User: The target is a CENP-V/GFA domain-containing protein from Salinisphaera. Where does this 94-residue minibinder sit on it?

Target: MATVYELSCDCGAIRLTARDAPIRSTYCHCESCRELYGVEVLSASAWPNDAVKRTVSGEATLIGHRLAGRRMWRYHCSECGRLMHGRNRDGDIVIPNERFREAAGGRLPDAVAPAAHWFYNQRVLDIGDDLPKHAADNRGDTPADTPEG

Starting binder: MKLKYIIVEKLLELQKEGKISFIKATKYILKVAEKYPDDEDLAKYVAKILIKMIKSPRGYIGGYGLHSVIKIIRPHLSEEEKKELREAMIENAN

Predicted starting complex, target first:
Amino acid sequence: MATVYELSCDCGAIRLTARDAPIRSTYCHCESCRELYGVEVLSASAWPNDAVKRTVSGEATLIGHRLAGRRMWRYHCSECGRLMHGRNRDGDIVIPNERFREAAGGRLPDAVAPAAHWFYNQRVLDIGDDLPKHAADNRGDTPADTPEG
Amino acid sequence: MKLKYIIVEKLLELQKEGKISFIKATKYILKVAEKYPDDEDLAKYVAKILIKMIKSPRGYIGGYGLHSVIKIIRPHLSEEEKKELREAMIENAN
Repeated sequence: MATVYELSCDCGAIRLTARDAPIRSTYCHCESCRELYGVEVLSASAWPNDAVKRTVSGEATLIGHRLAGRRMWRYHCSECGRLMHGRNRDGDIVIPNERFREAAGGRLPDAVAPAAHWFYNQRVLDIGDDLPKHAADNRGDTPADTPEG
Repeated sequence: MKLKYIIVEKLLELQKEGKISFIKATKYILKVAEKYPDDEDLAKYVAKILIKMIKSPRGYIGGYGLHSVIKIIRPHLSEEEKKELREAMIENAN
């Protein structure tokens, strides 16, 4: 039986259904993740596009937006503005792991636990765990927002 | 006019002039909204300001400040005010 995660925005109008397992899960220290998600480090997982179904209710929609000069698209609930997921240049769906923690009643499922730190050169916190810490990303494997051109 | 309104209006001016980013402006508006979470008149005013900011040339719909402000103010908004805010966000993305 496949594992299914049901995630929602703050107002309930947008739901994400993620199936099975992420491609990877990481801590991202990059500036855009910190600013856009309001965190000092972003815990997020990348999922195959076909593993994530997006369901809207009423007049709600997911609004895609991209910072000028950046490659990653980010998708917001049209009702409450919550940033629900990104889409990286490989087409993977990047979901902030806080969605999984909220859906599970406060505990992050082991299957989405981060396995590495990316963009550690941009960090605002030193992290004392034993996970690998990479100064940048493996291109296309993380929720990274790279400059164009 | 009361200080809370003056602060919010000044933040709009600074953001429209490019002196602070959309993300920073919404973080500061959040501090005002958090201080007066039950003030319905302020909530409706903040919604009008957010709509103007989103529609401005330097408008955006990202950052945790925006959705955090909306979480506080949205319970005070009429259905028409909610629709206007939704339409502004959709327009910005197009």

Model: The site spans the target's helical Glu35 to Tyr37, strand residues including Ile63 and His65, and the loop from Ser78 to Arg82. Every structure and outcome here is computed, with no lab measurement. Each step mutates the best design so far, called the reference, and is compared with it.

User: What do E40K and L85K do?

Model: Neither Glu40 in binder helix 3 nor Leu85 in helix 5 has a lasting target contact. The pair scores far above the start and becomes the reference. Lys85 hydrogen-bonds to the backbone of target Ser78 and Glu79, while Lys40 stays off the interface. Anchoring that loop may outweigh the binder's losses: Ile61's hydrogen bond to His76, and the packing of Ile90 on Ser78 and Ala93 on Ile63.

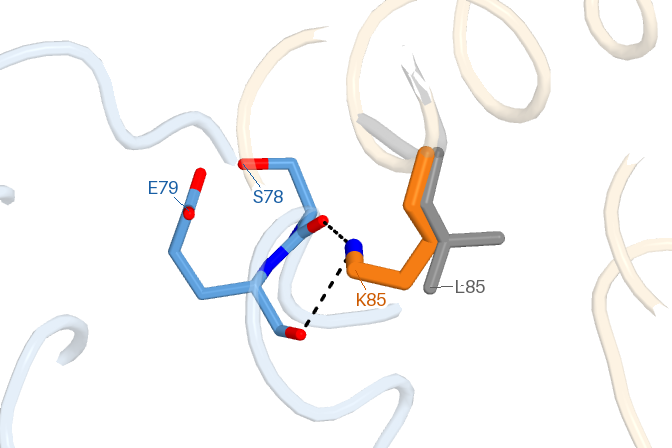
L85K is shown with target Ser78 and Glu79, the old side chain gray, the new one orange and target residues blue. The close-ups each come from a single predicted structure, whose polar contacts are dashed; some don't hold up in repeat predictions, and the text doesn't count them.

User: What about G63F with K85L?

Model: Gly63, in a binder loop, grazes target Leu36, and Lys85 holds the target backbone. This variant scores far below the reference. Binder Phe63 and Tyr64 pack against Leu36, and Ala93 regains target Ile63, but leucine cannot make lysine's hydrogen bonds. That loss, or replacing a flexible glycine, may be responsible.

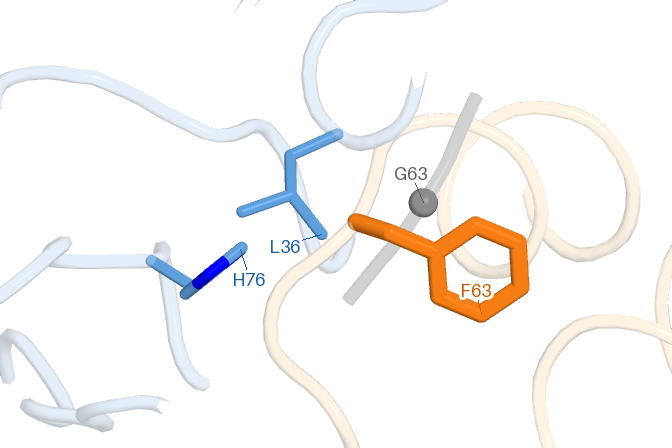
G63F is shown with target Leu36 and His76.

User: And I6E with I70L?

Model: Ile6 in binder helix 1 is off the interface, while Ile70 in helix 4 rests against target Cys80. The result is about level with the reference, which stays. Glu6 finds no partner and Leu70 keeps the Cys80 contact, suggesting that either aliphatic side chain fits.

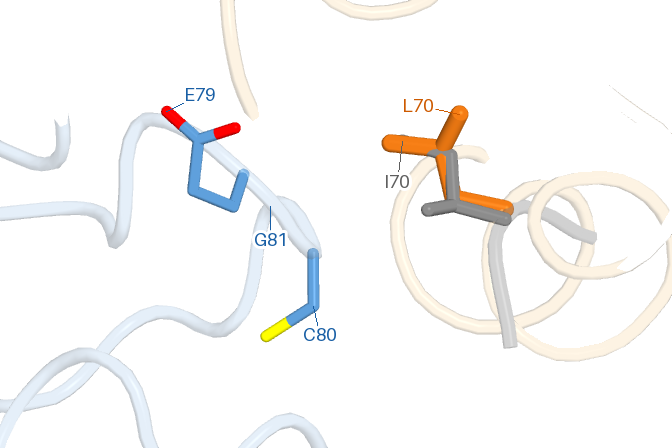
I70L is shown with target Glu79, Cys80 and Gly81.

User: How do K71L and K85R fare?

Model: Lys71 in binder helix 4 brushes target Asp10, and Lys85 bonds to the target loop. Together the mutations score far below the reference. Arg85 keeps those bonds and Leu71 packs against target Asp10 and Cys80, but binder Arg74 loses its Glu79 salt bridge, Arg86 its Glu59 packing and Ile90 its Thr61 packing. Accommodating the new side chains may displace their neighbours.

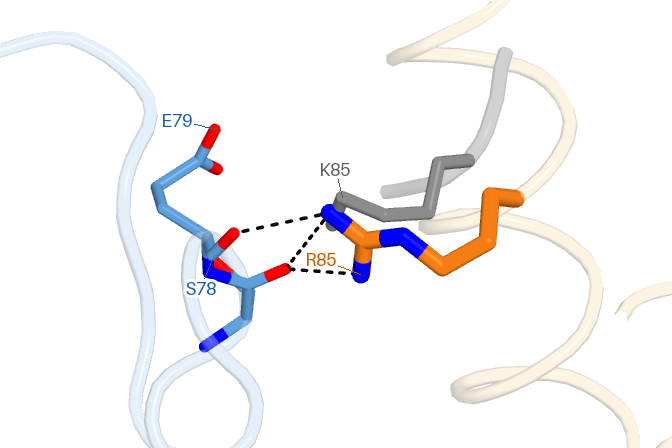
K85R appears with target Ser78 and Glu79.

User: What happens with G62E and I90L?

Model: The binder's loop residue Gly62 skims target His76, and Ile90 in helix 5 lies against target Thr61 and Ile63. The step scores far below the reference. Glu62 meets target Leu36 and forms a salt bridge with the target's Arg74, and binder Ile23 reaches Arg34, but Leu90 retains only Ile63. Lost packing or loop flexibility may outweigh the gains.

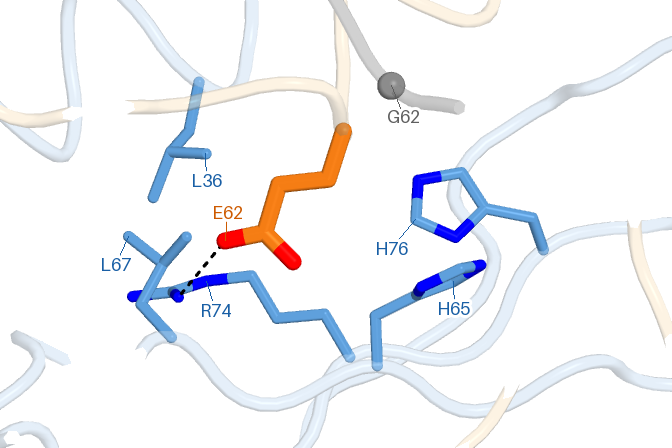
G62E appears with target Leu36, His65, Leu67, Arg74 and His76.

User: And K40E with K52E?

Model: Both lysines sit in binder helix 3 without persistent target contacts. This pair scores below the reference. Neither glutamate engages the target, so contacts do not explain the drop, though overall charge might matter.

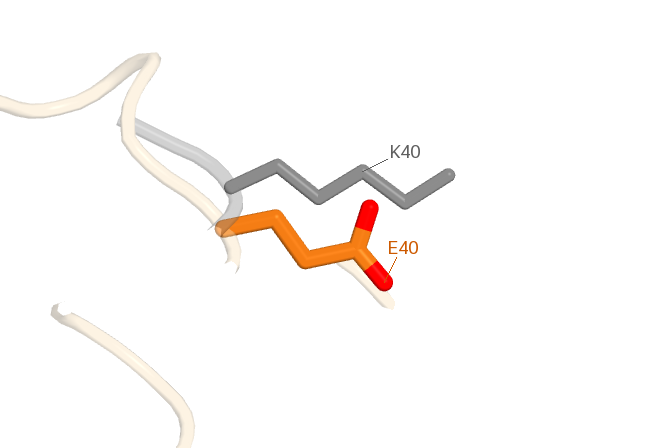
K40E is shown with the old binder laid onto the new pose and no target residue close enough to draw.

User: What about H67D and M89A?

Model: His67 in binder helix 4 lies against target Gly81 and Arg82, and Met89 in helix 5 against target Ile63. The variant scores far below the reference. It cannot be placed reliably, so its contacts are unknown, but both shorter side chains plausibly give up packing.

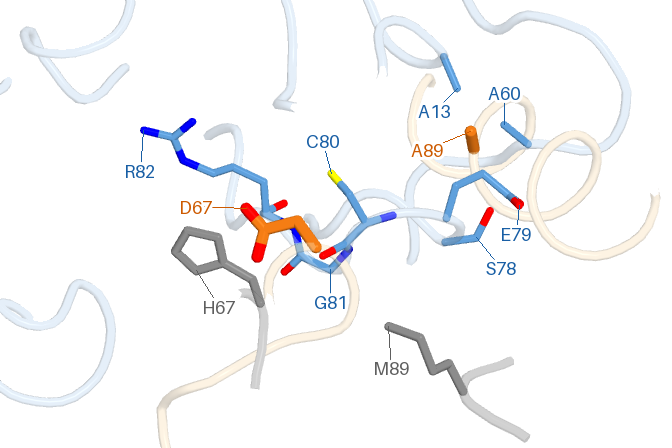
H67D and M89A are laid onto the earlier pose, with target Ala13, Ala60 and Ser78 through Arg82.

User: How about K71Y with R86K?

Model: Binder Lys71 only brushes target Asp10, whereas Arg86 in helix 5 packs against target Ser78 and forms salt bridges with Glu59 and Glu79. The combination scores far below the reference, and its position is uncertain. Lysine keeps the charge but may not span two carboxylates as arginine can; the bulky Tyr71 could also interfere.

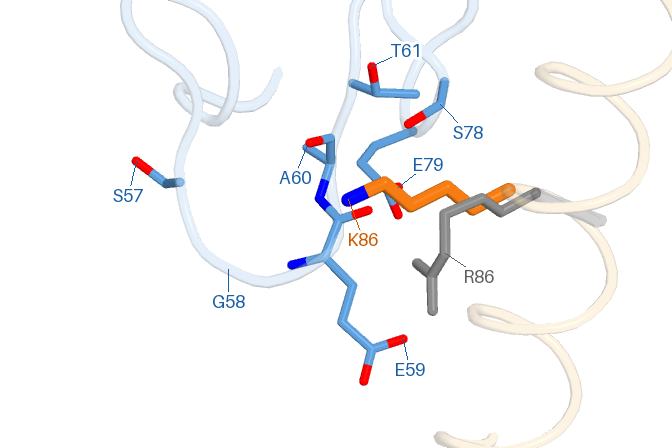
R86K is laid onto the earlier pose, with target Ser57 through Thr61, Ser78 and Glu79.

User: What do R74H and K85E do?

Model: Arg74 in binder helix 4 grips target Glu79 through a salt bridge and a backbone hydrogen bond, and Lys85 bonds to the same loop. This step scores far below the reference, with no dependable placement. Histidine is shorter and mostly neutral, and Glu85 probably repels Glu79.

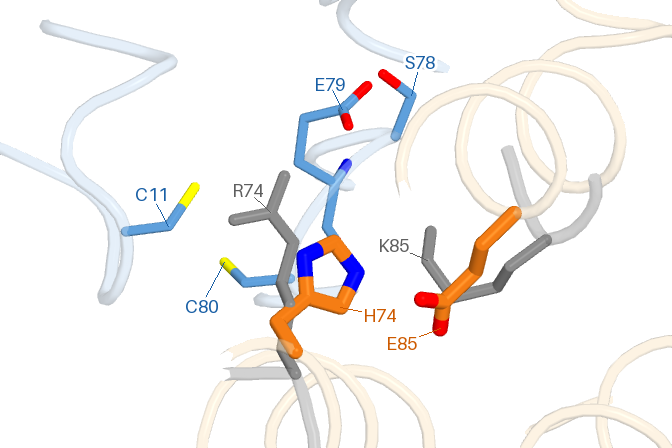
R74H and K85E are laid onto the earlier pose, with target Cys11, Ser78, Glu79 and Cys80.

User: And G63Y with K85N?

Model: Binder Gly63 lightly contacts target Leu36, while Lys85 reaches the backbone of target Ser78 and Glu79. The pair scores far below the reference, and its docking is unresolved. Asparagine may be too short for those bonds, and tyrosine may strain the binder loop.

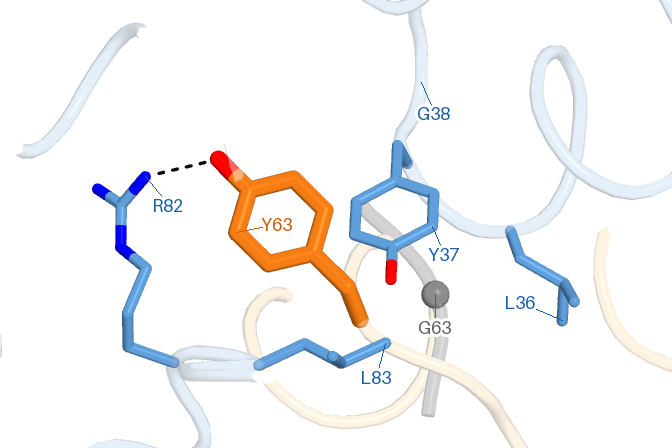
G63Y appears with target Leu36, Tyr37, Gly38, Arg82 and Leu83.

User: What comes of Y60R and K85V?

Model: Tyr60 in the binder loop covers target Leu36, His65 and Leu67, and Lys85 supplies its hydrogen bonds. The result scores far below the reference. Arg60 hardly reaches His65 and Leu67, Val85 has no stable partner, and binder Arg86 loses its Glu59 packing. Both the aromatic packing and the polar anchor are probably missed.

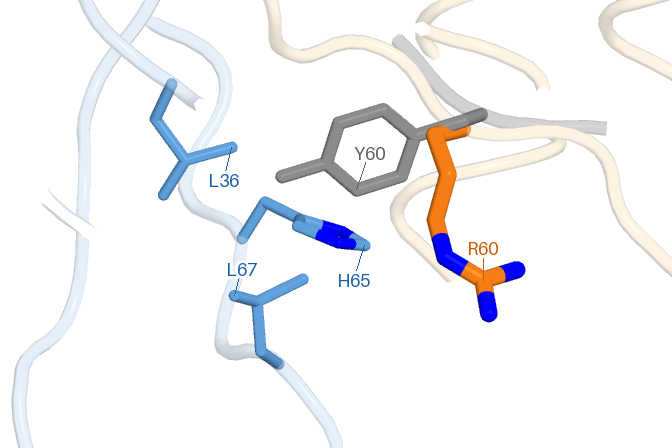
Y60R appears with target Leu36, His65 and Leu67.

User: How do I23H and R74A fare?

Model: Ile23 in binder helix 2 leans on target Glu35, and binder Arg74 pairs with target Glu79. These mutations score far below the reference, leaving no trustworthy arrangement to inspect. Alanine cannot form the salt bridge, a likely cost, though His23 may contribute.

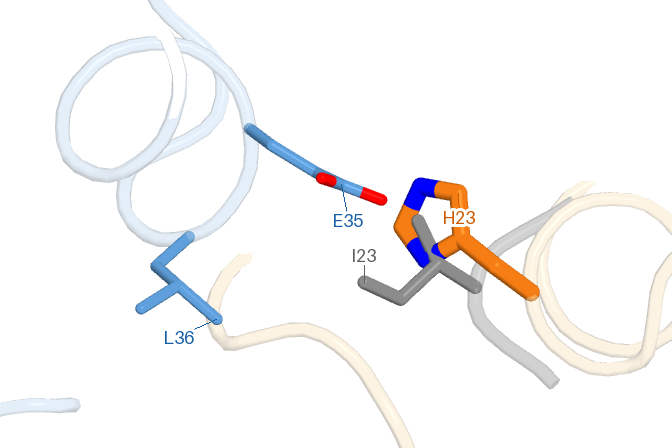
I23H is laid onto the earlier pose, with target Glu35 and Leu36.

User: What about Y64I and R86E?

Model: Tyr64 in binder helix 4 rests on target Gly38, while Arg86 bridges target Glu59 and Glu79. The variant scores far below the reference and has no clear placement. Glu86 would probably repel both glutamates, and isoleucine lacks a flat ring to lay over glycine.

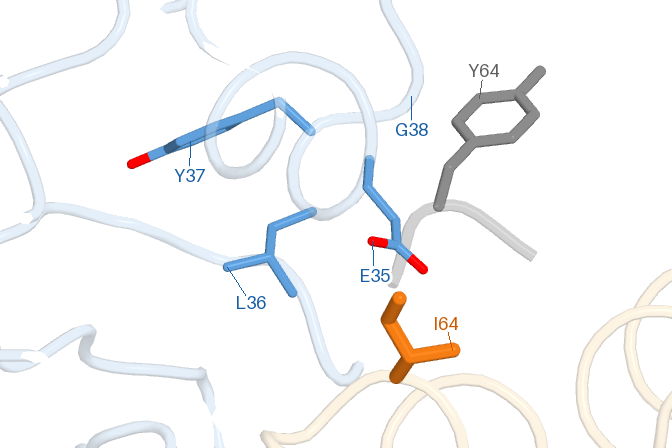
Y64I is laid onto the earlier pose, with target Glu35 through Gly38.

User: And Y60S with A93N?

Model: Binder Tyr60 covers target Leu36, His65 and Leu67, and Ala93 in helix 5 just reaches target Ile63 and Gly64. This combination scores far below the reference, with contacts too uncertain to read. Serine likely leaves Tyr60's patch uncovered, while polar Asn93 may suit Ile63 poorly.

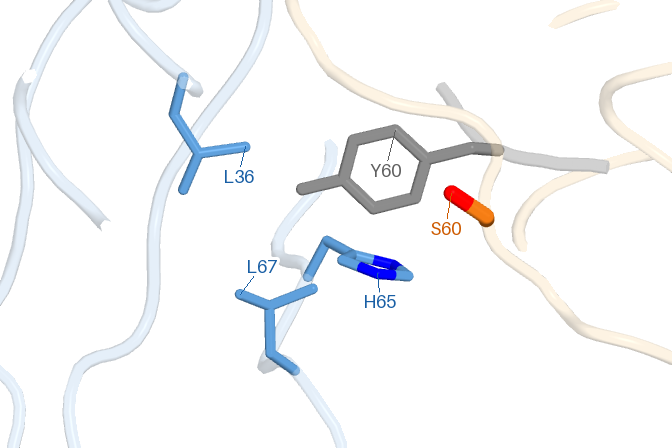
Y60S is laid onto the earlier pose, with target Leu36, His65 and Leu67.

User: What do L42F and H67Y do?

Model: Leu42 in binder helix 3 is off the interface, and His67 lies against target Gly81 and Arg82. The pair scores above the reference and replaces it. Tyr67 keeps both contacts and adds packing and a hydrogen bond to target Asp10. Its longer, hydroxyl-tipped ring is the likely reason, although Phe42, still without a target partner, could help through the fold.

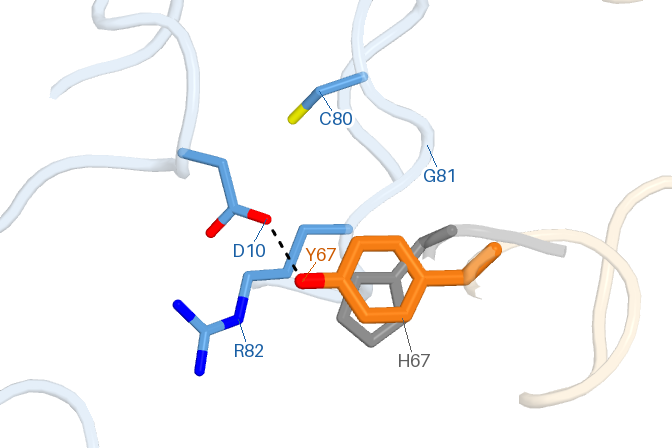
H67Y appears with target Asp10, Cys80, Gly81 and Arg82.

User: Which design is best overall?

Model: The one carrying E40K, L42F, H67Y and L85K, which scores far above the start and has a confidently predicted interface.

Final binder: MKLKYIIVEKLLELQKEGKISFIKATKYILKVAEKYPDDKDFAKYVAKILIKMIKSPRGYIGGYGLYSVIKIIRPHLSEEEKKEKREAMIENAN

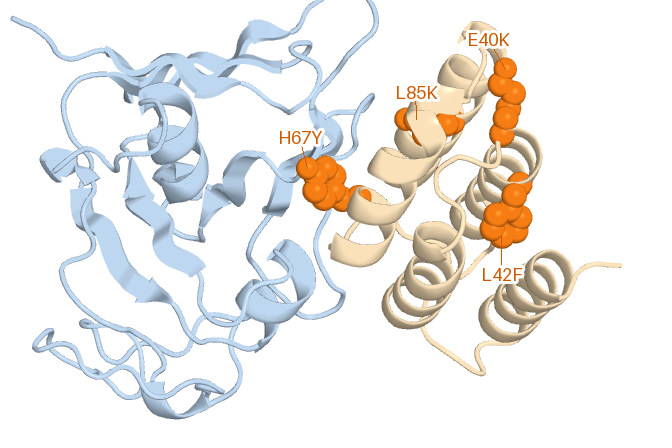
The whole final complex shows the target in pale blue, the binder in pale orange and side chains that differ from the start as orange spheres.

User: What does this target want from a binder?

Model: The predictions favor positive, hydrogen-bonding side chains around target Glu59, Ser78 and Glu79: binder Arg74 and Arg86 for salt bridges, and Lys85 for the backbone. In the final model, binder Lys27 also pairs with target Glu35.

They favor aromatic rings too, with binder Tyr60 on target His65 and Leu67, Tyr64 on Tyr37 and Gly38, and Tyr67 reaching Asp10. Aliphatic binder residues complete the surface: Ile61, Met89 and Ile90 around target Ile63, Ile23 on Glu35, and isoleucine or leucine at position 70 on Cys80.

They disfavor variants that remove or reverse the charges at binder positions 74, 85 and 86, replace Tyr60 or Tyr64, or enlarge Gly62 or Gly63. Even exchanging lysine and arginine deserves caution. Because the mutations all come in pairs, each single-position preference remains an inference.